Engineer: The target is small ribosomal subunit protein uS15: MYLTKEVKESIFEKHGKGKNDTGSSEGQIALFTHRINHLTEHLKNNRKDYNTERSLVMMVGKRRSLLDYLKKKDILRYRAIIKELGIRK

The starting binder is an antibody Fv: VH: QVQLVQSGAEVKKPGSSVKVSCKASGYNFENSTVSWVRQAPGQGLEWIGGIAPLLDTENYNAKFQGRVTITVDKSTTTAYMELSSLRSEDTAVYFCARGRGVVVPRPMDVWGQGTTVTVSS VL: DIQMTQSPSSLSASVGDRVTITCKASQSVDDDLAWYQQKPGKAPKFLIYAASKLQSGVPDRFSGSGSGTDFTLTISSLQPEDFATYFCQQLMSSPYTFGQGTKLEIK

Predicted structure:
């Protein structure tokens, strides 16, 4: 359930250059967002899993770098992906 | 130096709102949480709520639900707490404090200086 | 809500005394308990986390113990700067409630 083929394909079909475009900024941002949401829920039930919390912090940082890049490159695509994924700015 | 600096004292009338700011410096603002705690005159400490800037997730004490809004501005590393529909029993010193967790709450290891809010008719 | 009850509410002691303050939770909080010191007109100062672990810079005359529902803060030999109000806080379940405080006064 975490990152099914159908979820990955839907993400890249909607936000990338097609469902096989796993390298696009929007696609990668969406994948990180899915992982971040999953690990956040995991930590609510695993309060002392410090390794996962560190990984979550790193994933959020990587997603931010991609968002900053996209914002600089194409503000309209940036606005679209943050709205679609519910990322606050 | 790790520091939280709060806005100045406020005098408010019942029914109005107050918004207190908490400027953080000297640390990575997004790798911590900010909590708000109040202390009425001569009374103990009461946890109001908190926010994790990294995840933009808030948590509120149900006692204040519907009256309190906690926000952050990541660009200025500032947290805010707005309390509406003020009553005389909201008269207190309001503190912001840092916790080192991002999802799971951690003890409040750095505190702001406090902001006195007085609600009187 | 988890209620935190401190005993005693106030206490008079002399420099050099050994002091014990207790904190009881209405349900188990495991070791998710912190202790704070507050002087009049000042913000609280963080002392102890995980019930028993001292924060960096806190003198080793301070110690904490307990788990579950019953917790103790001990000051082994009081110093003049230790006269303050002490609070426990549970961090197990929101709202993250404090005890009502224990005021430690000079005798």
């Amino acid at each position: 359930m975490y990152l099914t083929k159908e979820v990955k394909e839907s993400i890249f079909e909607k936000h990338g250059k097609g469902k096989n475009d796993t390298g696009s900024s929007e696609g990668q941002i969406a994948l990180f967002t899915h992982r971040i949401n999953h690990l956040t829920e995991h930590l609510k039930n695993n309060r002392k899993d410090y390794n996962t919390e560190r990984s979550l912090v790193m994933m959020v940082g990587k997603r931010r770098s991609l968002l900053d890049y996209l914002k600089k490159k194409d503000i309209l695509r940036y606005r679209a992906i943050i709205k679609e994924l519910g990322i606050r700015k | 130096q790790v520091q939280l600096v709060q806005s100045g004292a406020e005098v408010k009338k019942p029914g109005s709102s107050v918004k207190v700011s908490c400027k953080a410096s000297g640390y990575n603002f997004e790798n911590s949480t900010v909590s708000w705690v109040r202390q009425a005159p001569g009374q103990g400490l009461e946890w109001i709520g908190g926010i994790a800037p990294l995840l933009d997730t808030e948590n509120y004490n149900a006692k204040f639900q519907g009256r309190v809004t906690i926000t952050v501005d990541k660009s200025t590393t500032t947290a805010y707490m707005e309390l509406s529909s003020l009553r005389s029993e909201d008269t207190a010193v309001y503190f912001c404090a840092r916790g080192r967790g991002v999802v799971v709450p951690r003890p409040m290891d750095v505190w702001g200086q406090g902001t006195t809010v007085t609600v009187s008719s | 809500d988890i209620q935190m009850t401190q005993s005693p509410s106030s206490l008079s002691a002399s420099v050099g005394d050994r002091v014990t303050i207790t904190c009881k939770a209405s349900q188990s909080v495991d070791d998710d308990l912190a202790w704070y010191q507050q002087k009049p007109g000042k913000a609280p100062k963080f002392l102890i986390y995980a019930a028993s672990k001292l924060q960096s810079g806190v003198p080793d005359r301070f110690s904490g113990s307990g788990s579950g529902t019953d917790f103790t803060l001990t000051i082994s030999s009081l110093q003049p700067e230790d006269f303050a109000t002490y609070f426990c806080q549970q961090l197990m379940s929101s709202p993250y409630t404090f005890g009502q405080g224990t005021k430690l006064e000079i005798k």

How does it sit?

Analyst: Numbering each chain sequentially, heavy-chain (HC) CDR3 meets target Leu43, Arg47 and Glu53, while HC Leu54 rests against target Val57 and Val60. HC Glu30 and Glu58 form salt bridges with target Arg64 and Arg88, as do light-chain (LC) Asp31 and Asp32 with target Lys48 and Arg47. All structures and outcomes here are computed, not measured.

Engineer: Should I prioritize HC p.Glu30Tyr/p.Asp56Leu?

Analyst: Yes, predicted binding rises, making this the baseline. HC Tyr30 gives up the bridge to target Arg64, while HC Leu56 keeps aspartate's packing and backbone hydrogen bond with target Arg88. HC Val104 gains contacts with target Leu43 and Glu53, which may compensate.

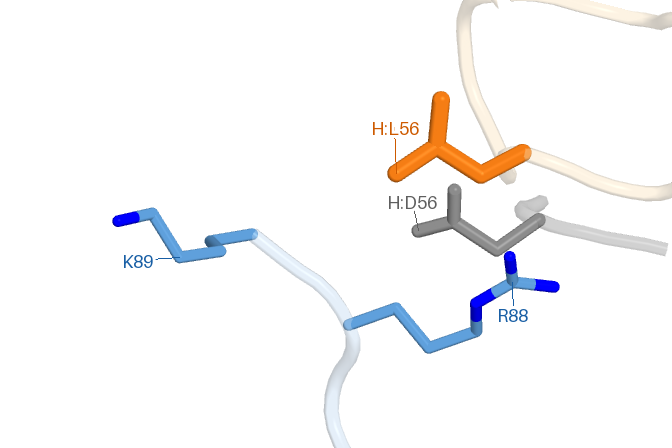
HC p.Asp56Leu beside target Arg88 and Lys89, with the old side chain gray, the new orange and target residues blue. Throughout, dashed lines are the polar contacts of just the one model drawn; the text follows the consensus of the predictions, so the two can differ.

Engineer: How does HC p.Asn31Tyr/p.Leu56Phe/p.Glu58Phe affect the thermodynamic favourability of binding?

Analyst: It is predicted to go down. HC Tyr31 packs against target Val57, which asparagine only grazes, but target Arg88 loses its backbone bond with HC 56 and its bridge with HC 58. Aromatic rings seem a poor exchange for those polar contacts.

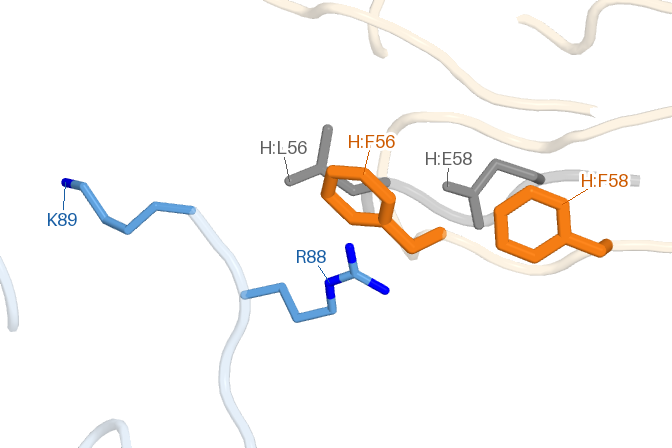
HC p.Leu56Phe/p.Glu58Phe beside target Arg88 and Lys89.

Engineer: Would HC p.Tyr30Asp/p.Leu56Asp with LC p.Leu91Gln compromise the hold on the target?

Analyst: Yes, the modelled hold weakens. HC 30 stays disengaged, and HC Asp56 trades its backbone bond to target Arg88 for a salt bridge. LC 91 loses its backbone bond to target Arg47, and HC Val103 and Val104 lose theirs to target Glu53, perhaps outweighing that bridge.

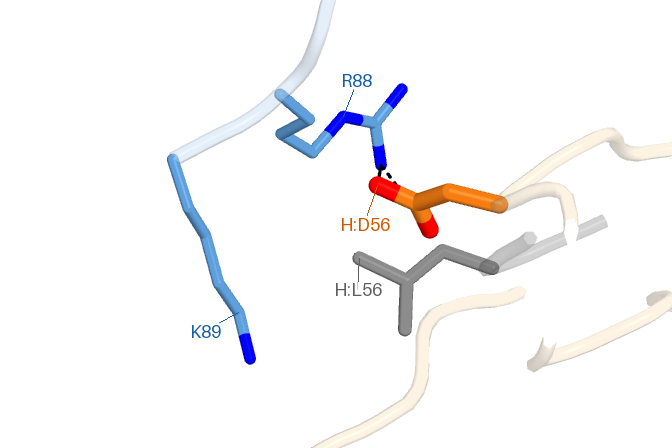
HC p.Leu56Asp beside target Arg88 and Lys89.

Engineer: Is HC p.Asn31Met/p.Arg106Asp one to prioritize?

Analyst: No, predicted binding falls. HC Met31 gains packing against target Val57. HC Asp106 bridges to target Arg47 but drops arginine's contacts with target Tyr50 and Glu53. HC Val103 and Val104 also lose their backbone bonds, suggesting a disturbed loop.

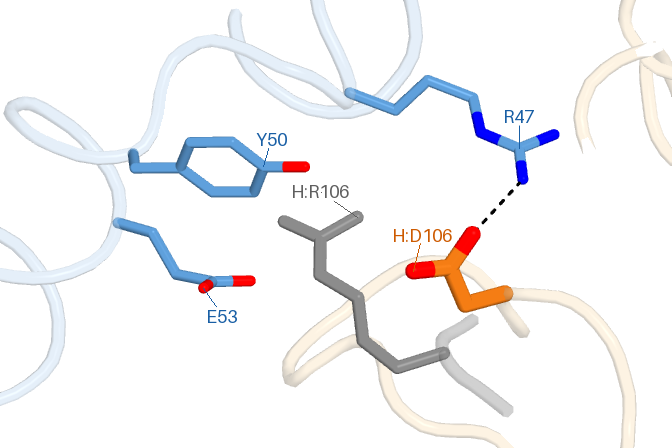
HC p.Arg106Asp among target Arg47, Tyr50 and Glu53.

Engineer: What happens to binding favourability with HC p.Gly101Pro/p.Val102Ile?

Analyst: It drops sharply in the prediction, with no reliable placement of the binder. In the baseline, HC Gly101 skims target Glu53, while HC Val102 bonds to that glutamate through the backbone and touches target Val57. The loop may need glycine's flexibility.

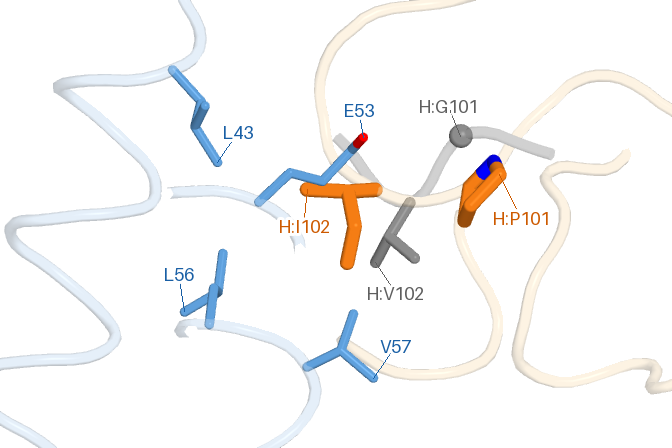
HC p.Gly101Pro/p.Val102Ile near target Leu43, Glu53, Leu56 and Val57.

Engineer: Would HC p.Glu58Ile/p.Gly101Glu with LC p.Asp32Lys compromise the hold?

Analyst: Yes, a far weaker hold is predicted, and the pose is uncertain. HC 58 and LC 32 lose the acids that pair with target Arg88 and Arg47, and HC Glu101 could crowd or repel target Glu53.

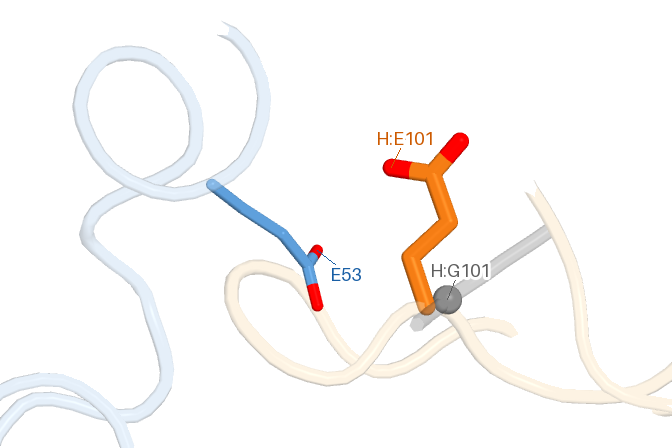
HC p.Gly101Glu near target Glu53, with the variant laid onto the baseline pose.

Engineer: Should I prioritize HC p.Tyr30Asp/p.Leu56Asp with LC p.Met92Tyr?

Analyst: No, computed binding falls. HC 30 still lacks a steady partner, HC 56 keeps its contacts with target Arg88, and LC 92 still just brushes target Arg47. The contacts don't explain the decline.

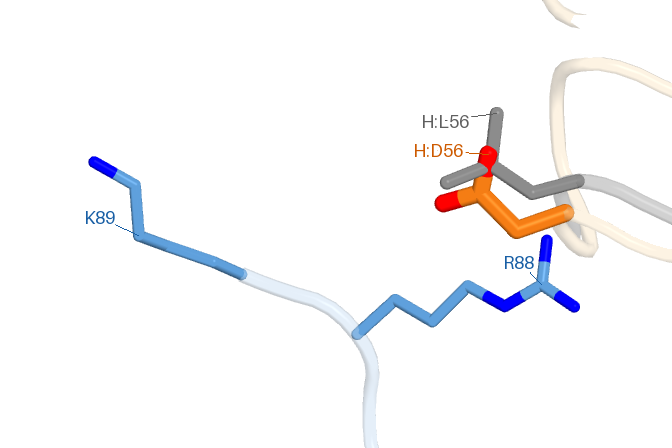
HC p.Leu56Asp next to target Arg88 and Lys89.

Engineer: How does favourability respond to HC p.Asn31Leu/p.Met108Phe?

Analyst: It is predicted to go up, and both mutations join the baseline. HC Leu31 turns a glancing contact with target Val57 into packing, while HC 108 has no lasting contact either way. HC Leu55 gains target Ile36 and Leu56, and HC Val104 exchanges target Leu43 for Lys44. Added hydrophobic packing may outweigh the backbone bonds lost at target Glu53.

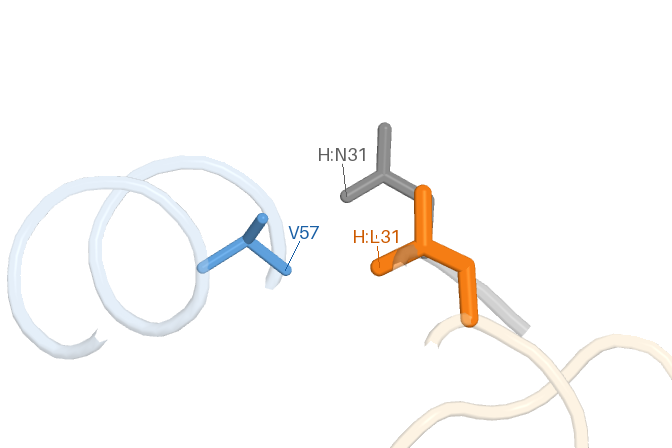
HC p.Asn31Leu beside target Val57.

Engineer: Would HC p.Val103Tyr with LC p.Tyr96Glu compromise the hold?

Analyst: Yes, severely, by prediction. HC Tyr103 keeps target Thr40 and Leu43, adding Lys44 and a backbone bond to Glu53. LC 96 goes from grazing target Arg47 to bridging it. However, HC Leu55 loses target Ile36 and Val60, so the bulky ring may unsettle neighbouring packing.

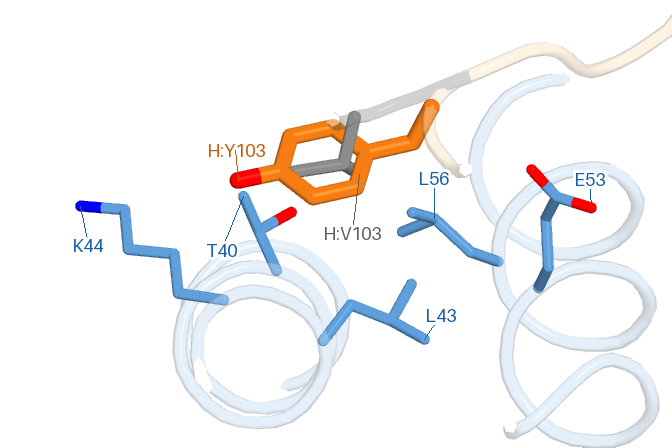
HC p.Val103Tyr among target Thr40, Leu43, Lys44, Glu53 and Leu56.

Engineer: Does HC p.Val103Leu with LC p.Asp31Gly/p.Tyr96Phe deserve priority?

Analyst: No, expected binding falls. HC Leu103 additionally reaches target Leu56, but HC Leu55 loses that contact. LC Phe96 gives up a faint touch on target Arg47, and LC Gly31 cannot bridge to target Lys48, a plausible cost.

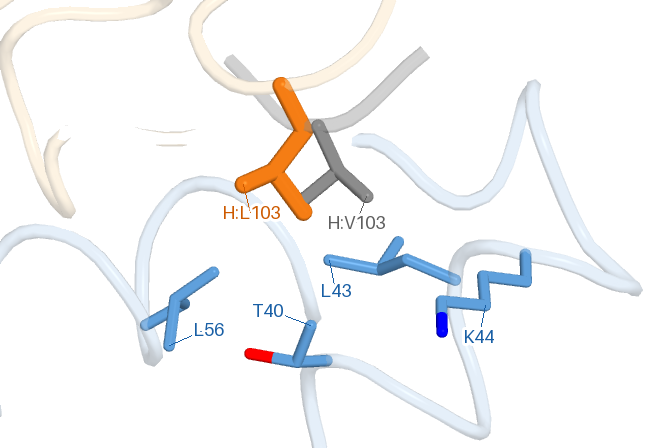
HC p.Val103Leu among target Thr40, Leu43, Lys44 and Leu56.

Engineer: How is favourability affected by HC p.Tyr30Glu/p.Leu55Val with LC p.Tyr96Phe?

Analyst: Computed favourability goes up, and this becomes the baseline. HC Glu30 restores the bridge to target Arg64. The smaller HC Val55 keeps target Leu56 but releases Ile36 and Val60, and LC Phe96 no longer brushes target Arg47. The bridge may drive the gain, though no variant isolates it.

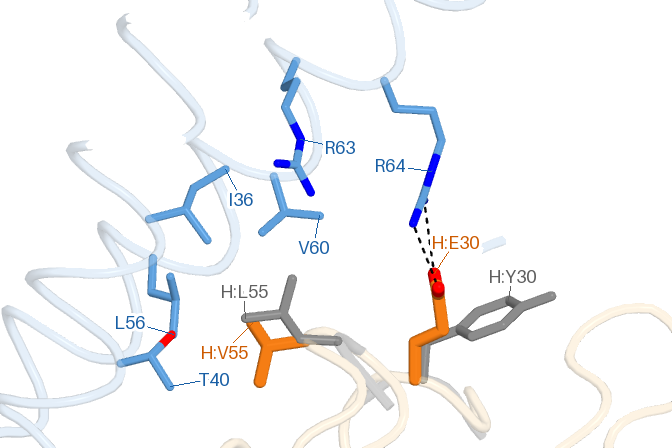
HC p.Tyr30Glu/p.Leu55Val with target Ile36, Leu56, Val60 and Arg64.

Engineer: Would HC p.Leu56Asp with LC p.Met92Tyr/p.Phe96Tyr compromise the hold?

Analyst: Unlikely; the predicted hold is about the same, so the baseline stays. Neither LC position changes its contacts. HC Asp56 meets target Arg88 as leucine does, perhaps because a backbone bond can tolerate different side chains.

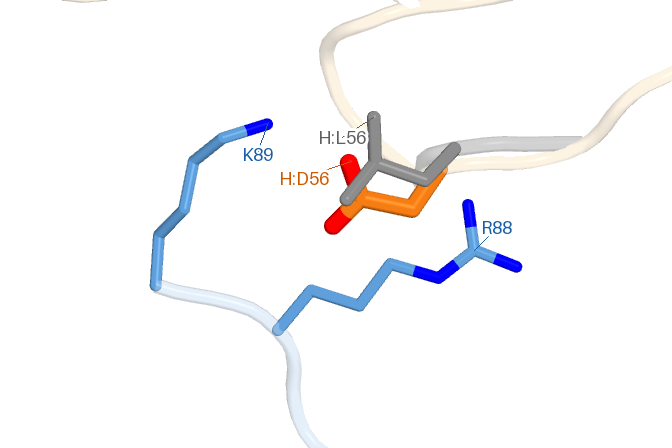
HC p.Leu56Asp alongside target Arg88 and Lys89.

Engineer: Should I prioritize HC p.Arg106Gly with LC p.Leu91Ile?

Analyst: No particular reason; predicted binding is essentially unchanged, and the baseline stands. HC 106 loses its packing against target Tyr50 and bridge to Glu53, and LC 91 loses its backbone bond to target Arg47. Those contacts appear more dispensable than they look.

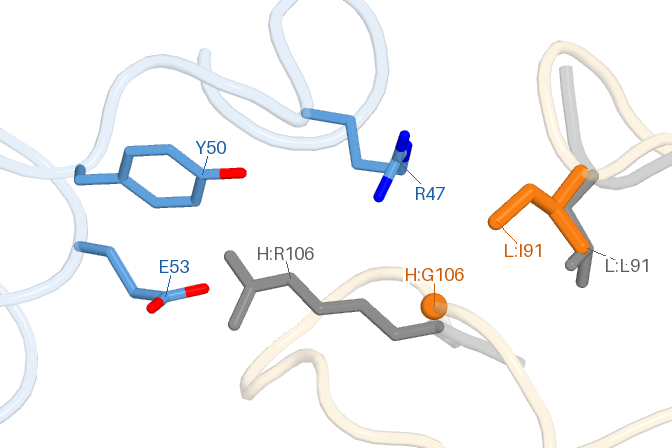
HC p.Arg106Gly and LC p.Leu91Ile near target Arg47, Tyr50 and Glu53.

Engineer: What does HC p.Leu54Phe/p.Gly101Val with LC p.Leu91Phe do to favourability?

Analyst: It is predicted to fall steeply, leaving no trustworthy pose. In the baseline, HC Leu54 meets target Val57 and Val60, HC Gly101 lies by target Glu53, and LC Leu91 bonds to target Arg47. Every replacement is larger, so crowding is plausible.

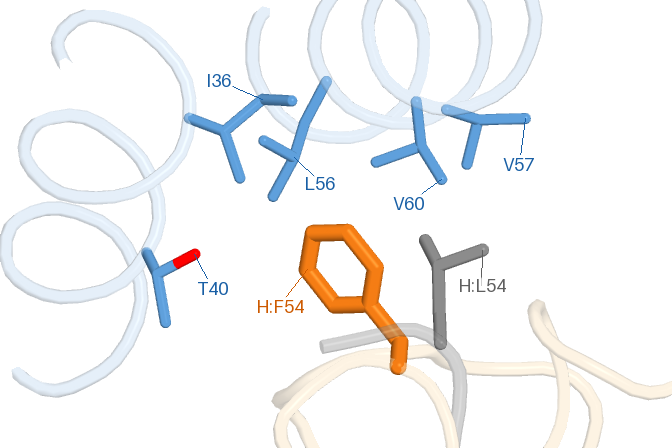
HC p.Leu54Phe near target Ile36, Thr40, Leu56, Val57 and Val60.

Engineer: Would HC p.Leu54Trp/p.Val103Met compromise the hold?

Analyst: Yes, the modelled hold is far weaker. HC Trp54 leaves target Val57 and adds Ile36, Thr40 and Leu56, while HC Met103 adds target Lys44. The binder shifts, losing the bridge to target Arg64 and backbone bond to Arg88. Accommodating the extra bulk apparently costs anchors elsewhere.

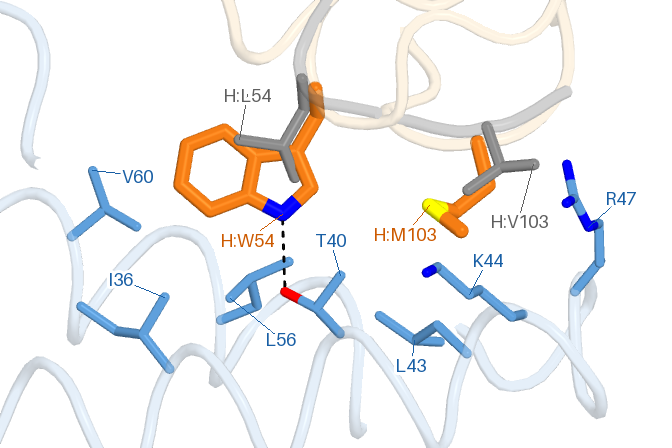
HC p.Leu54Trp/p.Val103Met near target Ile36, Thr40, Leu43 and Lys44, with the old binder laid onto the new pose.

Engineer: Is HC p.Glu30Asp/p.Val55Leu with LC p.Met92Tyr a priority?

Analyst: No, predicted binding falls. HC Asp30 still bridges to target Arg64, HC Leu55 swaps target Leu56 for Ile36 and Val60, and LC 92 still grazes target Arg47. These contacts offer no clear explanation.

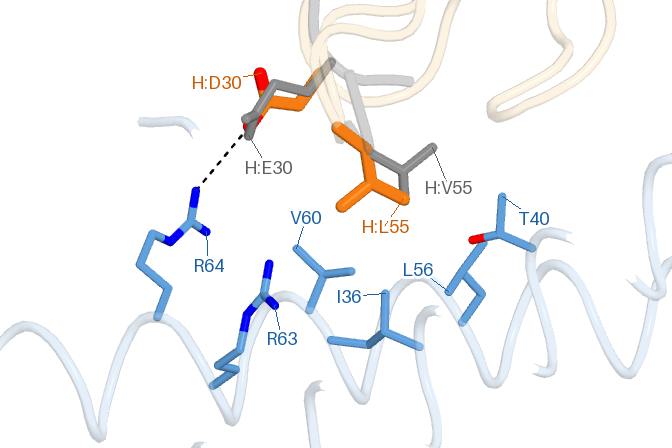
HC p.Glu30Asp/p.Val55Leu with target Ile36, Leu56, Val60 and Arg64.

Engineer: Which design ranks best overall?

Analyst: The one carrying HC p.Asn31Leu/p.Leu55Val/p.Asp56Leu/p.Met108Phe and LC p.Tyr96Phe. It is predicted to bind far better than the start, with a confidently modelled interface.

Its sequence is: VH: QVQLVQSGAEVKKPGSSVKVSCKASGYNFELSTVSWVRQAPGQGLEWIGGIAPLVLTENYNAKFQGRVTITVDKSTTTAYMELSSLRSEDTAVYFCARGRGVVVPRPFDVWGQGTTVTVSS VL: DIQMTQSPSSLSASVGDRVTITCKASQSVDDDLAWYQQKPGKAPKFLIYAASKLQSGVPDRFSGSGSGTDFTLTISSLQPEDFATYFCQQLMSSPFTFGQGTKLEIK

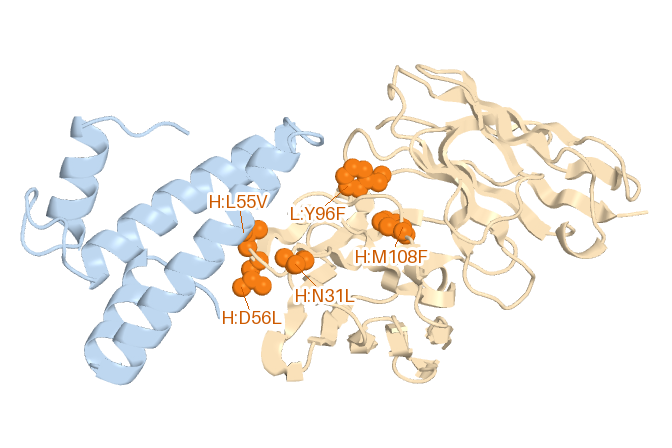
The final complex, with the target pale blue, the binder pale orange and side chains that differ from the start as orange spheres.

Engineer: What does this target want from a binder?

Analyst: The predictions favor moderately sized aliphatic side chains against its helices: HC Leu31, Leu54 and Val55 on the patch formed by target Leu56, Val57 and Val60, and HC Val102 to Val104 around target Leu43, Lys44 and Glu53. They also favor acids facing its basic residues: HC Glu30 for target Arg64, HC Glu58 for target Arg88, and LC Asp31 and Asp32 for target Lys48. At HC 56, either leucine or aspartate can keep the backbone bond to target Arg88.

Because the mutations come in groups, individual blame is uncertain. Still, the predictions favor keeping glycine at HC 101 and avoiding aromatics at HC 54, anything larger than valine at HC 103, aspartate at HC 30 or 106, and loss of the acids at HC 58, LC 31 and LC 32.